Substitutions in a minibinder against the Vibrio CsgBAC operon transcriptional regulatory protein

The target was the CsgBAC operon transcriptional regulatory protein from Vibrio, with the sequence: MKVSRYTRTLHFLCLDLEQTHLYINEIENLLSIPMYRMPPGEIMCINKKQSNRILLVDYKQLPDMFQAFPNLAVLWKNFEIILFNVEKPLQTQEIIRFGHLKGLFYCSDTKPKIAEGITRIINGENWLPRKITSQLLFYYRNIVNISTCPVTVDLTIRELQVIRCLQTGASNTQIAEDLFISEFTVKSHLYQIFRKLAVKNRGQAIAWANQNLIS

The starting design was a minibinder of 94 residues: GLEDLYNEVIEAFDNQDTQEFEDAIQDMEDYILEANISFPQPFQLLEGLQGLRDMGLSILEDAENGNPGWEEAMEYWKELFYEFYEIFKEYESQ

Folding the sequences together gives this model.
Amino acid sequence: MKVSRYTRTLHFLCLDLEQTHLYINEIENLLSIPMYRMPPGEIMCINKKQSNRILLVDYKQLPDMFQAFPNLAVLWKNFEIILFNVEKPLQTQEIIRFGHLKGLFYCSDTKPKIAEGITRIINGENWLPRKITSQLLFYYRNIVNISTCPVTVDLTIRELQVIRCLQTGASNTQIAEDLFISEFTVKSHLYQIFRKLAVKNRGQAIAWANQNLIS
Amino acid sequence: GLEDLYNEVIEAFDNQDTQEFEDAIQDMEDYILEANISFPQPFQLLEGLQGLRDMGLSILEDAENGNPGWEEAMEYWKELFYEFYEIFKEYESQ
């Protein structure tokens, strides 16, 4: 069926399309689907009707990419991310910058292993080292523990993150910066929080959070 | 152009027509993707517009259910959407 909205595309994110990428070419030869090269500036040009777009990202190139494209994390927030060339275990703060991280490969991982992992991710699986998975589970478990609120309150993970920022005294601008979202999105989350908690302002939301969320 | 798209969103929102509101927002998203605007501003606009879309839909749901405060929320939403529109105009004029 050629009208499936679950069509998967694989893009290798690179700053220089004219550069020969022998390592990537060898991995591509092991895959059953094509791997398209894409500079960060073309992320916004990807057809919106495609769901579950996959970006393959060279971890060693990230500093140069972020220097050239400071908002890169916002640009890829709706993409499934596969990292390779990771030199050492990542800290949790680094991991969460890749909001839909589906795969991670160390420098020591072989090309056949990387190709196998990519193939599984295309089919809907995750391919993450156990330590990375444990870090993510611990991080999200702490968010869930914070959200042990009454059954009648249905705050999303993002809304919980926002209300936690409110508790620290963060402005809407600081929340937007910390969570890599726009102020419009922060205001949308605040509206949802106030609506769900049946409160009128941020002070009341903070009071609710202090009484109902675990420190 | 952009002013026509803005007016279509406002009309759909004021009429509390949820489907027309979503359609008008989608048309504006499509316009952002085709606009002659320097990277990365189109993604900043899309992210902000998606936040406004979600807020607007919740307000329209509250209006449909008769939940208190929806009239004030609609006015607040329109203020935010006007601010968004002004930013969009500024980006497009560069």
């Amino acid at each position: 069926m050629k009208v499936s909205r679950y069509t998967r595309t694989l893009h290798f994110l690179c700053l220089d399309l004219e550069q020969t990428h022998l390592y990537i070419n060898e991995i591509e030869n092991l895959l059953s689907i094509p791997m398209y090269r894409m500079p960060p500036g073309e992320i916004m040009c990807i057809n919106k009707k495609q769901s579950n777009r996959i970006l393959l990202v060279d971890y060693k190139q990230l500093p140069d990419m972020f220097q050239a494209f400071p908002n890169l994390a916002v640009l890829w927030k709706n993409f499934e991310i596969i990292l390779f060339n990771v030199e050492k275990p990542l800290q949790t703060q680094e991991i969460i910058r890749f909001g839909h991280l589906k795969g991670l490969f160390y420098c020591s991982d072989t090309k056949p292993k990387i190709a196998e992992g990519i193939t599984r991710i295309i089919n809907g699986e995750n391919w993450l080292p156990r330590k990375i998975t444990s870090q993510l589970l611990f991080y999200y478990r702490n968010i869930v523990n914070i959200s042990t609120c009454p059954v009648t309150v249905d705050l999303t993970i993002r809304e919980l993150q926002v209300i936690r920022c409110l508790q620290t005294g963060a402005s809407n601008t600081q929340i937007a910066e910390d969570l890599f979202i726009s102020e419009f999105t922060v205001k949308s989350h605040l509206y949802q929080i106030f609506r769900k908690l049946a409160v009128k302002n941020r002070g009341q939301a903070i009071a609710w959070a202090n009484q109902n969320l675990i420190s | 152009g952009l002013e026509d798209l803005y007016n279509e969103v406002i009309e759909a929102f004021d009429n509390q027509d949820t489907q027309e509101f979503e359609d008008a927002i989608q048309d504006m998203e499509d316009y952002i993707l085709e606009a002659n605007i320097s990277f990365p501003q189109p993604f900043q606009l899309l992210e902000g517009l998606q936040g406004l879309r979600d807020m607007g839909l919740s307000i329209l749901e509250d209006a449909e259910n008769g939940n208190p405060g929806w009239e004030e929320a609609m006015e607040y939403w329109k203020e935010l959407f006007y601010e968004f529109y002004e930013i969009f105009k500024e980006y497009e004029s560069q």

The structures and binding outcomes described here are all in silico predictions, resting on a model's assessment of the interface.

The first step, M55E in helix 3 of the binder, was strongly disfavored by the calculation. M55 had lain against S188 and Y191 of the target, whereas the glutamate variant could not be placed reliably. Burying a charge where a flexible, nonpolar side chain had met an aromatic ring was probably costly. The starting design remained the template, the best design so far and the basis for the next step.

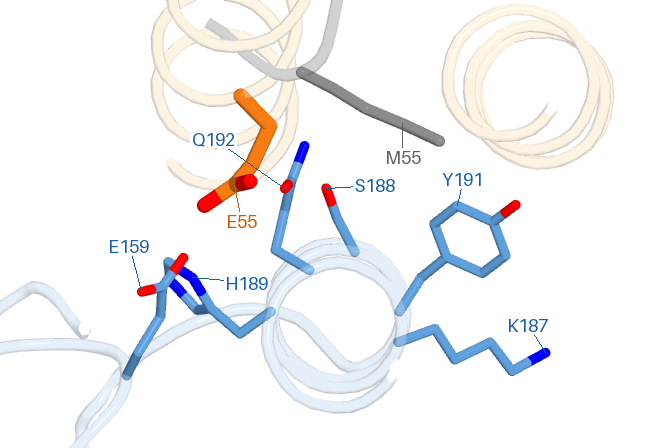
M55E, with the old side chain in gray, the new one in orange and target residues, including S188, Y191 and Q192, in blue. Here and below, any dashes link polar atoms that lie close in one sampled model; the description keeps to bonds found in a majority of the models.

Y76V, in binder helix 4, was disfavored. The tyrosine had only grazed target K187, yet with valine the model found no dependable arrangement of the complex. So light a contact did not explain the result, although a small, β-branched residue may have supported the helix less well.

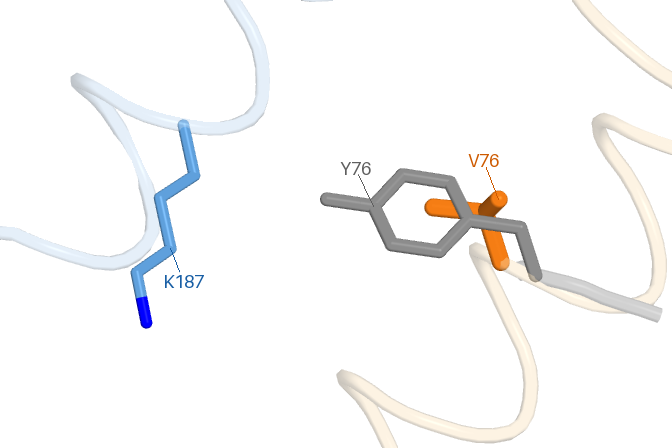
Y76V beside target K187.

The calculation favored I87L, also in helix 4. Both side chains rested on target F184, but with leucine the binder shifted and its E47 formed a salt bridge with target R158. Binder F39 left target G41 and F69, and binder P42 left target M44. Since the two isomers differ only in branching, leucine's shape or its greater helical propensity may have allowed a better seating against the ring. This variant became the template.

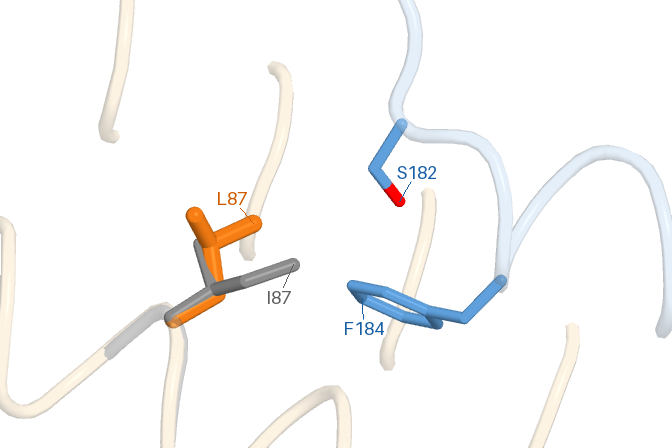
I87L near target S182 and F184, with the old binder laid onto the new pose.

On the new template, Y76Q was strongly disfavored. Y76 had brushed target K187 and Y191, while glutamine made no lasting contact; the binder also moved, and its E83 came away from target F184. Together with the valine result, this suggested that the large aromatic side chain helped to shape the binding face, a role that neither a small nonpolar residue nor a flexible polar one could fill.

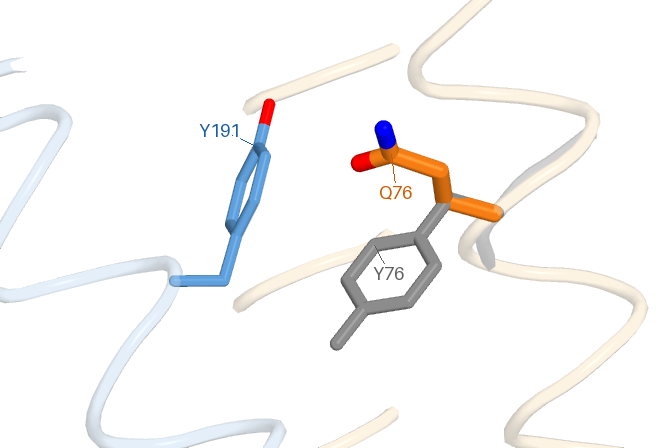
Y76Q and target Y191, with the old binder superposed on the new pose.

The next step, F43W in helix 3, was disfavored by the calculation. In the template, F43 lay against target V74 and K77, whereas tryptophan found no consistent partner. The larger indole may have fitted poorly where the phenyl ring had sat, and the substitution was dropped.

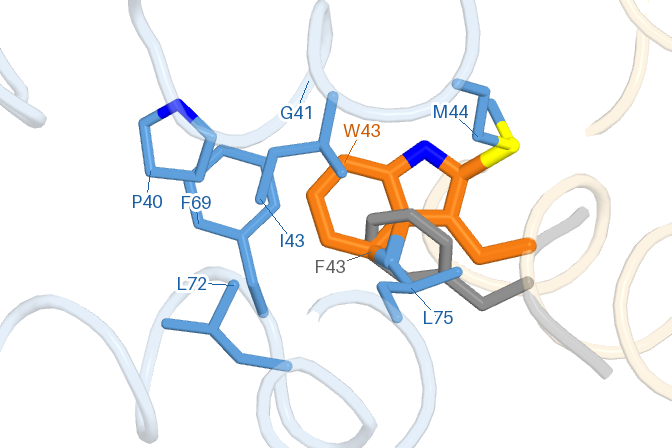
F43W with target residues including M44, F69 and L75, the old binder overlaid on the new pose.

A35S, in a binder loop, left the prediction essentially unchanged. Alanine had no stable contact with the target, and serine only just reached target N71. A hydroxyl at this margin of the interface appeared to add little, so the template kept A35.

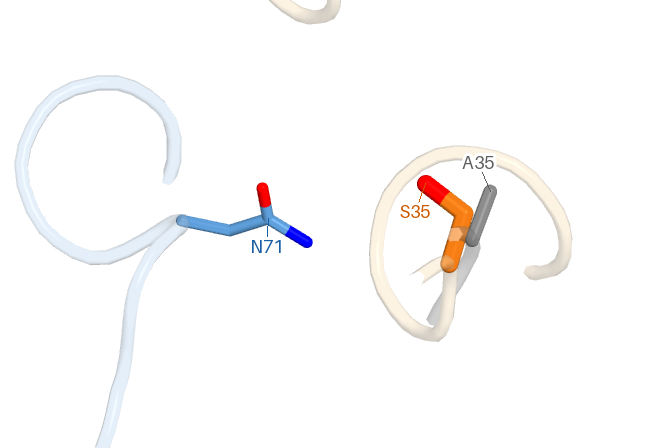
A35S beside target N71, with the old binder laid onto the new pose.

The calculation disfavored L87W in helix 4. Tryptophan lay against target F184 as leucine had, but the binder changed position. Contact with that ring was evidently not enough in itself, and the bulky, rigid indole may have kept the helix from settling as it did with leucine. The template retained L87.

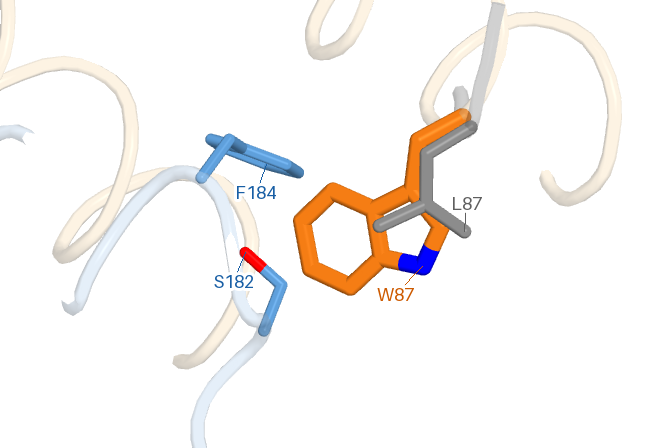
L87W near target S182 and F184.

P42K, in helix 3, was favored by the calculation. Proline had rested against target V74, while lysine made no persistent contact of its own. The binder shifted, however, bringing its Q44 against target I181. The benefit was therefore probably indirect: proline lacks a backbone amide hydrogen and restricts helical geometry, and its removal may have let the helix settle differently. P42K joined I87L in the template.

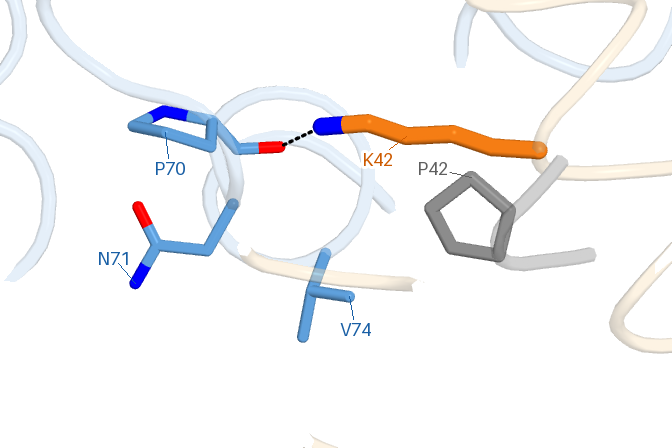
P42K with target P70, N71 and V74.

P40F, nearby in the same helix, was neither favored nor disfavored. Proline and phenylalanine alike had no regular partner on the target, although the binder moved and its Q44 parted from target I181. A large hydrophobic side chain presumably offered little without a surface against which to bury itself, and the substitution was not kept.

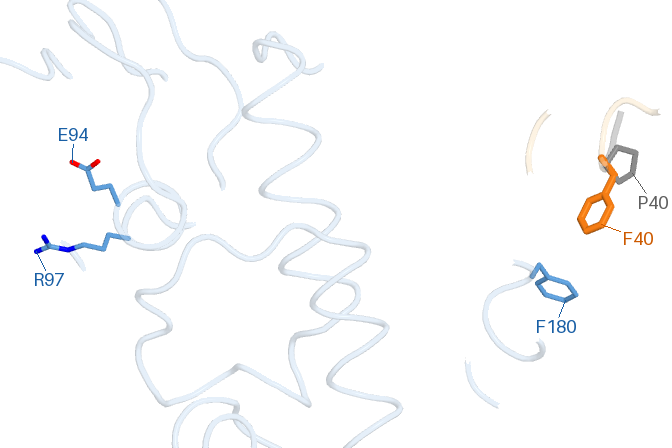
P40F with target E94, R97 and F180.

P40D also made no appreciable difference to the calculation. Aspartate did not engage the target in any lasting way, and again the binder shifted and lost the contact between its Q44 and target I181. That an aromatic and an acidic residue gave the same result suggested a tolerant position. It also implied that the Q44 contact was not, by itself, the reason P42K had been favored. P40 stayed in the template.

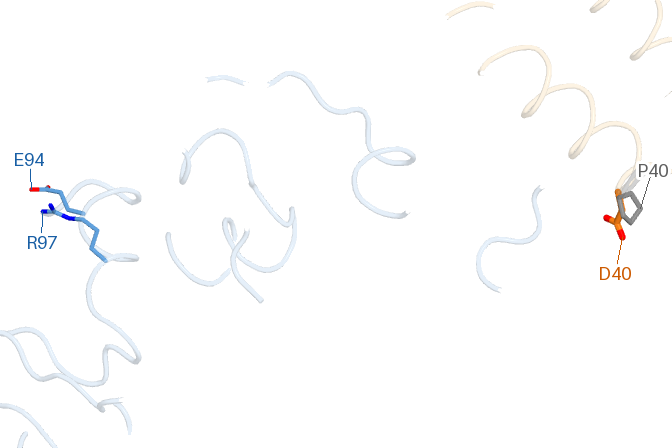
P40D with target E94 and R97.

The double substitution E47Y/M55S, both in helix 3, was strongly disfavored. Binder E47 had lain against target R158 and I181 and formed a salt bridge with the arginine, while M55 had covered target S188 and Y191. With both replaced, the model could not settle on a binding arrangement. Tyrosine removed the negative charge that paired with R158, and serine was probably too short and polar to stand in for methionine. Either change could have been responsible, and this step did not separate them.

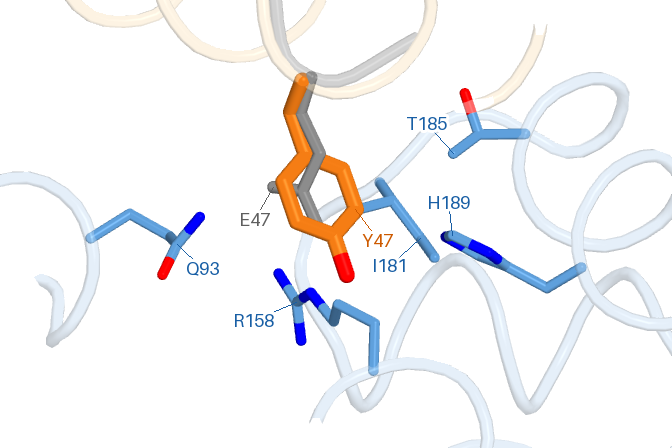
E47Y with target residues including R158, I181 and T185, the variant laid onto the earlier design's pose.

The calculation strongly disfavored M55W/A73F. Binder M55, in helix 3, and A73, in helix 4, had both met target Y191, with the methionine also touching target S188. The variant had no trustworthy placement on the target. Two large aromatic side chains directed at the same tyrosine may have overcrowded a site that a methionine and an alanine already filled, although the share of each substitution remained unknown.

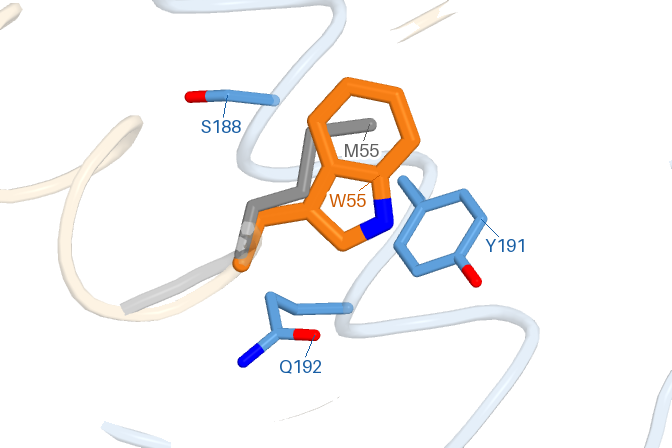
M55W with target S188, Y191 and Q192, the variant superposed on the earlier design's pose.

E34T/M55F was likewise heavily disfavored. At position 34, in binder helix 2, neither glutamate nor threonine was in sustained contact with the target. F55 kept methionine's partners, target S188 and Y191, but the binder moved, its I59 leaving target Y191 and its L87 leaving target F184. The rigid ring may have held its own contacts at the expense of packing elsewhere, though an effect of E34T could not be excluded. The template was unchanged.

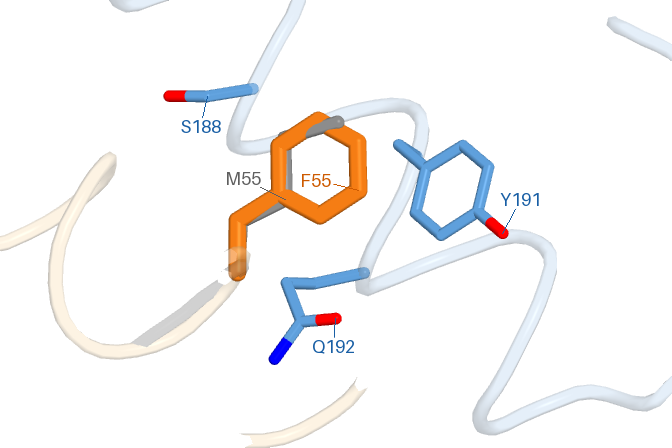
M55F beside target S188, Y191 and Q192, with the old binder laid onto the new pose.

E83Q, in helix 4, was about neutral in the calculation. The glutamate had rested on target F184 and formed a salt bridge with target K187. Glutamine, of similar size but uncharged, preserved the packing and gave up the salt bridge, while binder Q44 again lost touch with target I181. The ion pair thus seemed to add little to the predicted binding, as is common when water competes for both charges. The template kept E83.

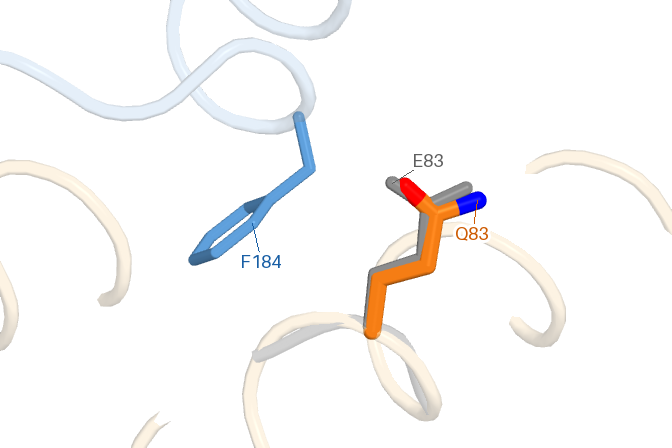
E83Q beside target F184, with the old binder overlaid on the new pose.

F43M/G51A, both in helix 3, was favored by the calculation. In this template F43 no longer had a consistent partner, whereas methionine lay against target R97. Binder G51 had just reached target S188, and alanine lightly touched target T185, S188 and H189. The binder also shifted, so that its Q44 left target I181 and its L87 left target F184. The flexible methionine may have followed the long arginine side chain more readily than a ring could, and alanine may have steadied the helix while filling a small gap. Neither substitution was tested alone, so the gain belonged to the pair, and both entered the template.

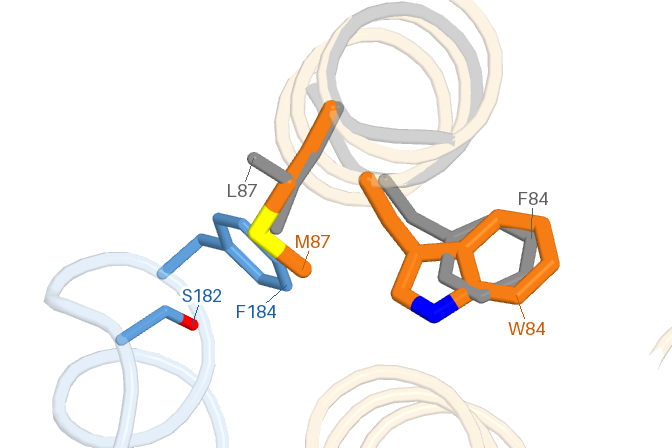
L87M and F84W near target S182 and F184, with the old binder laid onto the new pose.

Immediately before that step, on the template that carried only P42K/I87L, F84W/L87M in helix 4 had been strongly disfavored. Both new side chains met target F184, as the old ones had, but the binder moved and its L52 lost contact with the same ring. The larger indole may have crowded the cluster around F184, or methionine may have fitted less well than leucine. The two effects were not separated, and neither substitution was carried forward.

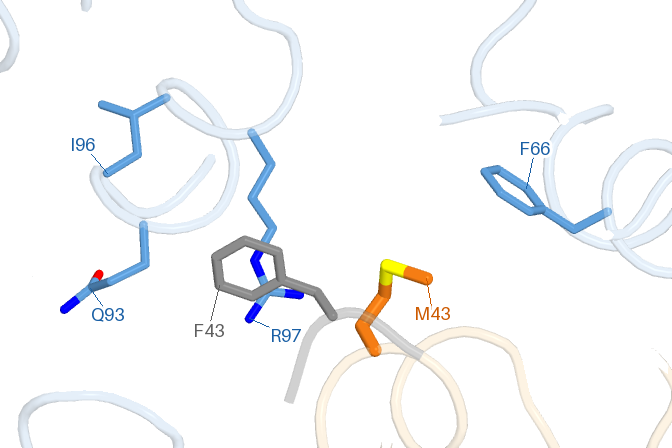
F43M with target F66, Q93, I96 and R97.

On the template that included F43M/G51A, D62G/E83L was disfavored. Binder D62, in helix 3, had formed a salt bridge with target R195; glycine made no lasting contact, and the bridge from binder E61 to the same arginine also disappeared. In helix 4, leucine kept the contact of E83 with target F184 but could not pair with target K187. A new hydrogen bond from binder S58 to R195 and the return of binder L87 to F184 did not compensate. Because E83Q had earlier shed the K187 bridge at little cost, the loss of the R195 bridges or glycine's weakening of the helix seemed the likelier cause, although neither substitution was isolated.

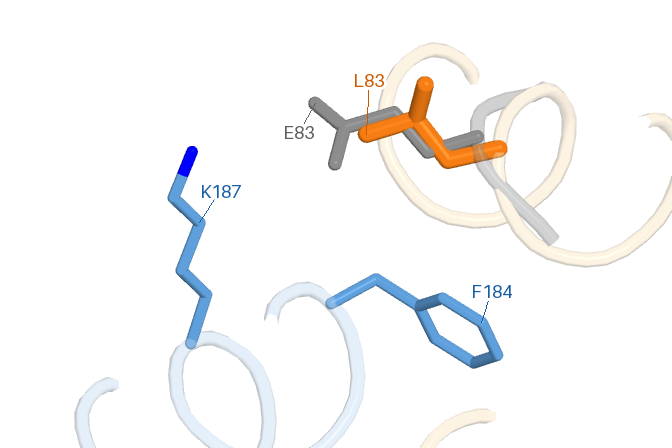
E83L beside target F184 and K187.

The best design overall carried P42K/F43M/G51A/I87L. It was strongly favored over the starting design by the calculation, and its interface was predicted with confidence. Its sequence was: GLEDLYNEVIEAFDNQDTQEFEDAIQDMEDYILEANISFPQKMQLLEGLQALRDMGLSILEDAENGNPGWEEAMEYWKELFYEFYELFKEYESQ

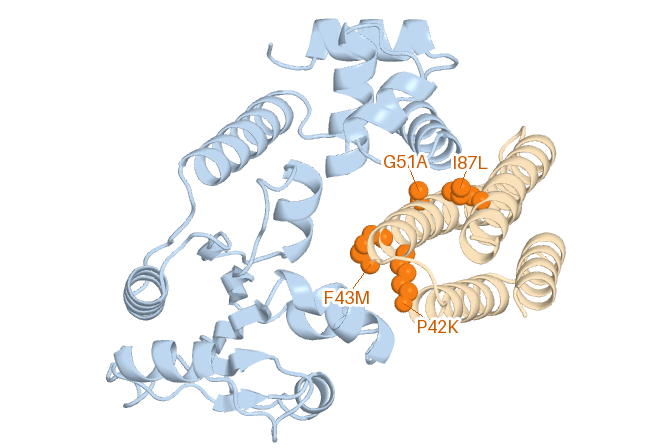
The final complex, with the target in pale blue, the binder in pale orange and the side chains that differ from the start as orange spheres.

Taken together, the predictions favored a binder whose helices 3 and 4 laid nonpolar side chains around two aromatic residues of the target. In the final model, target F184 was met by binder L52, L80, E83 and F84, and target Y191 by binder M55, I59, A73 and Y76. Methionine was preferred at position 55: every variant that replaced it was strongly disfavored, though only glutamate was tested alone. Tyrosine was preferred to valine or glutamine at position 76, and leucine to isoleucine or tryptophan at position 87, even though L87 had left F184 in the final model.

Around this core, the favored design set acidic residues against the target's arginines, with binder E47 paired to R97 and R158, and binder E61 and D62 to R195. The predictions also favored lysine over proline at binder position 42, and methionine at 43 together with alanine at 51. Positions 35 and 40, and the charge at 83, mattered little in the variants examined. The changes to avoid, by these calculations, were a negative charge at 55, loss of the ring at 76, tryptophan at 43 or 87 and, on the less direct evidence of paired substitutions, added aromatic bulk around target F184 and Y191 or removal of the acids facing target R158 and R195.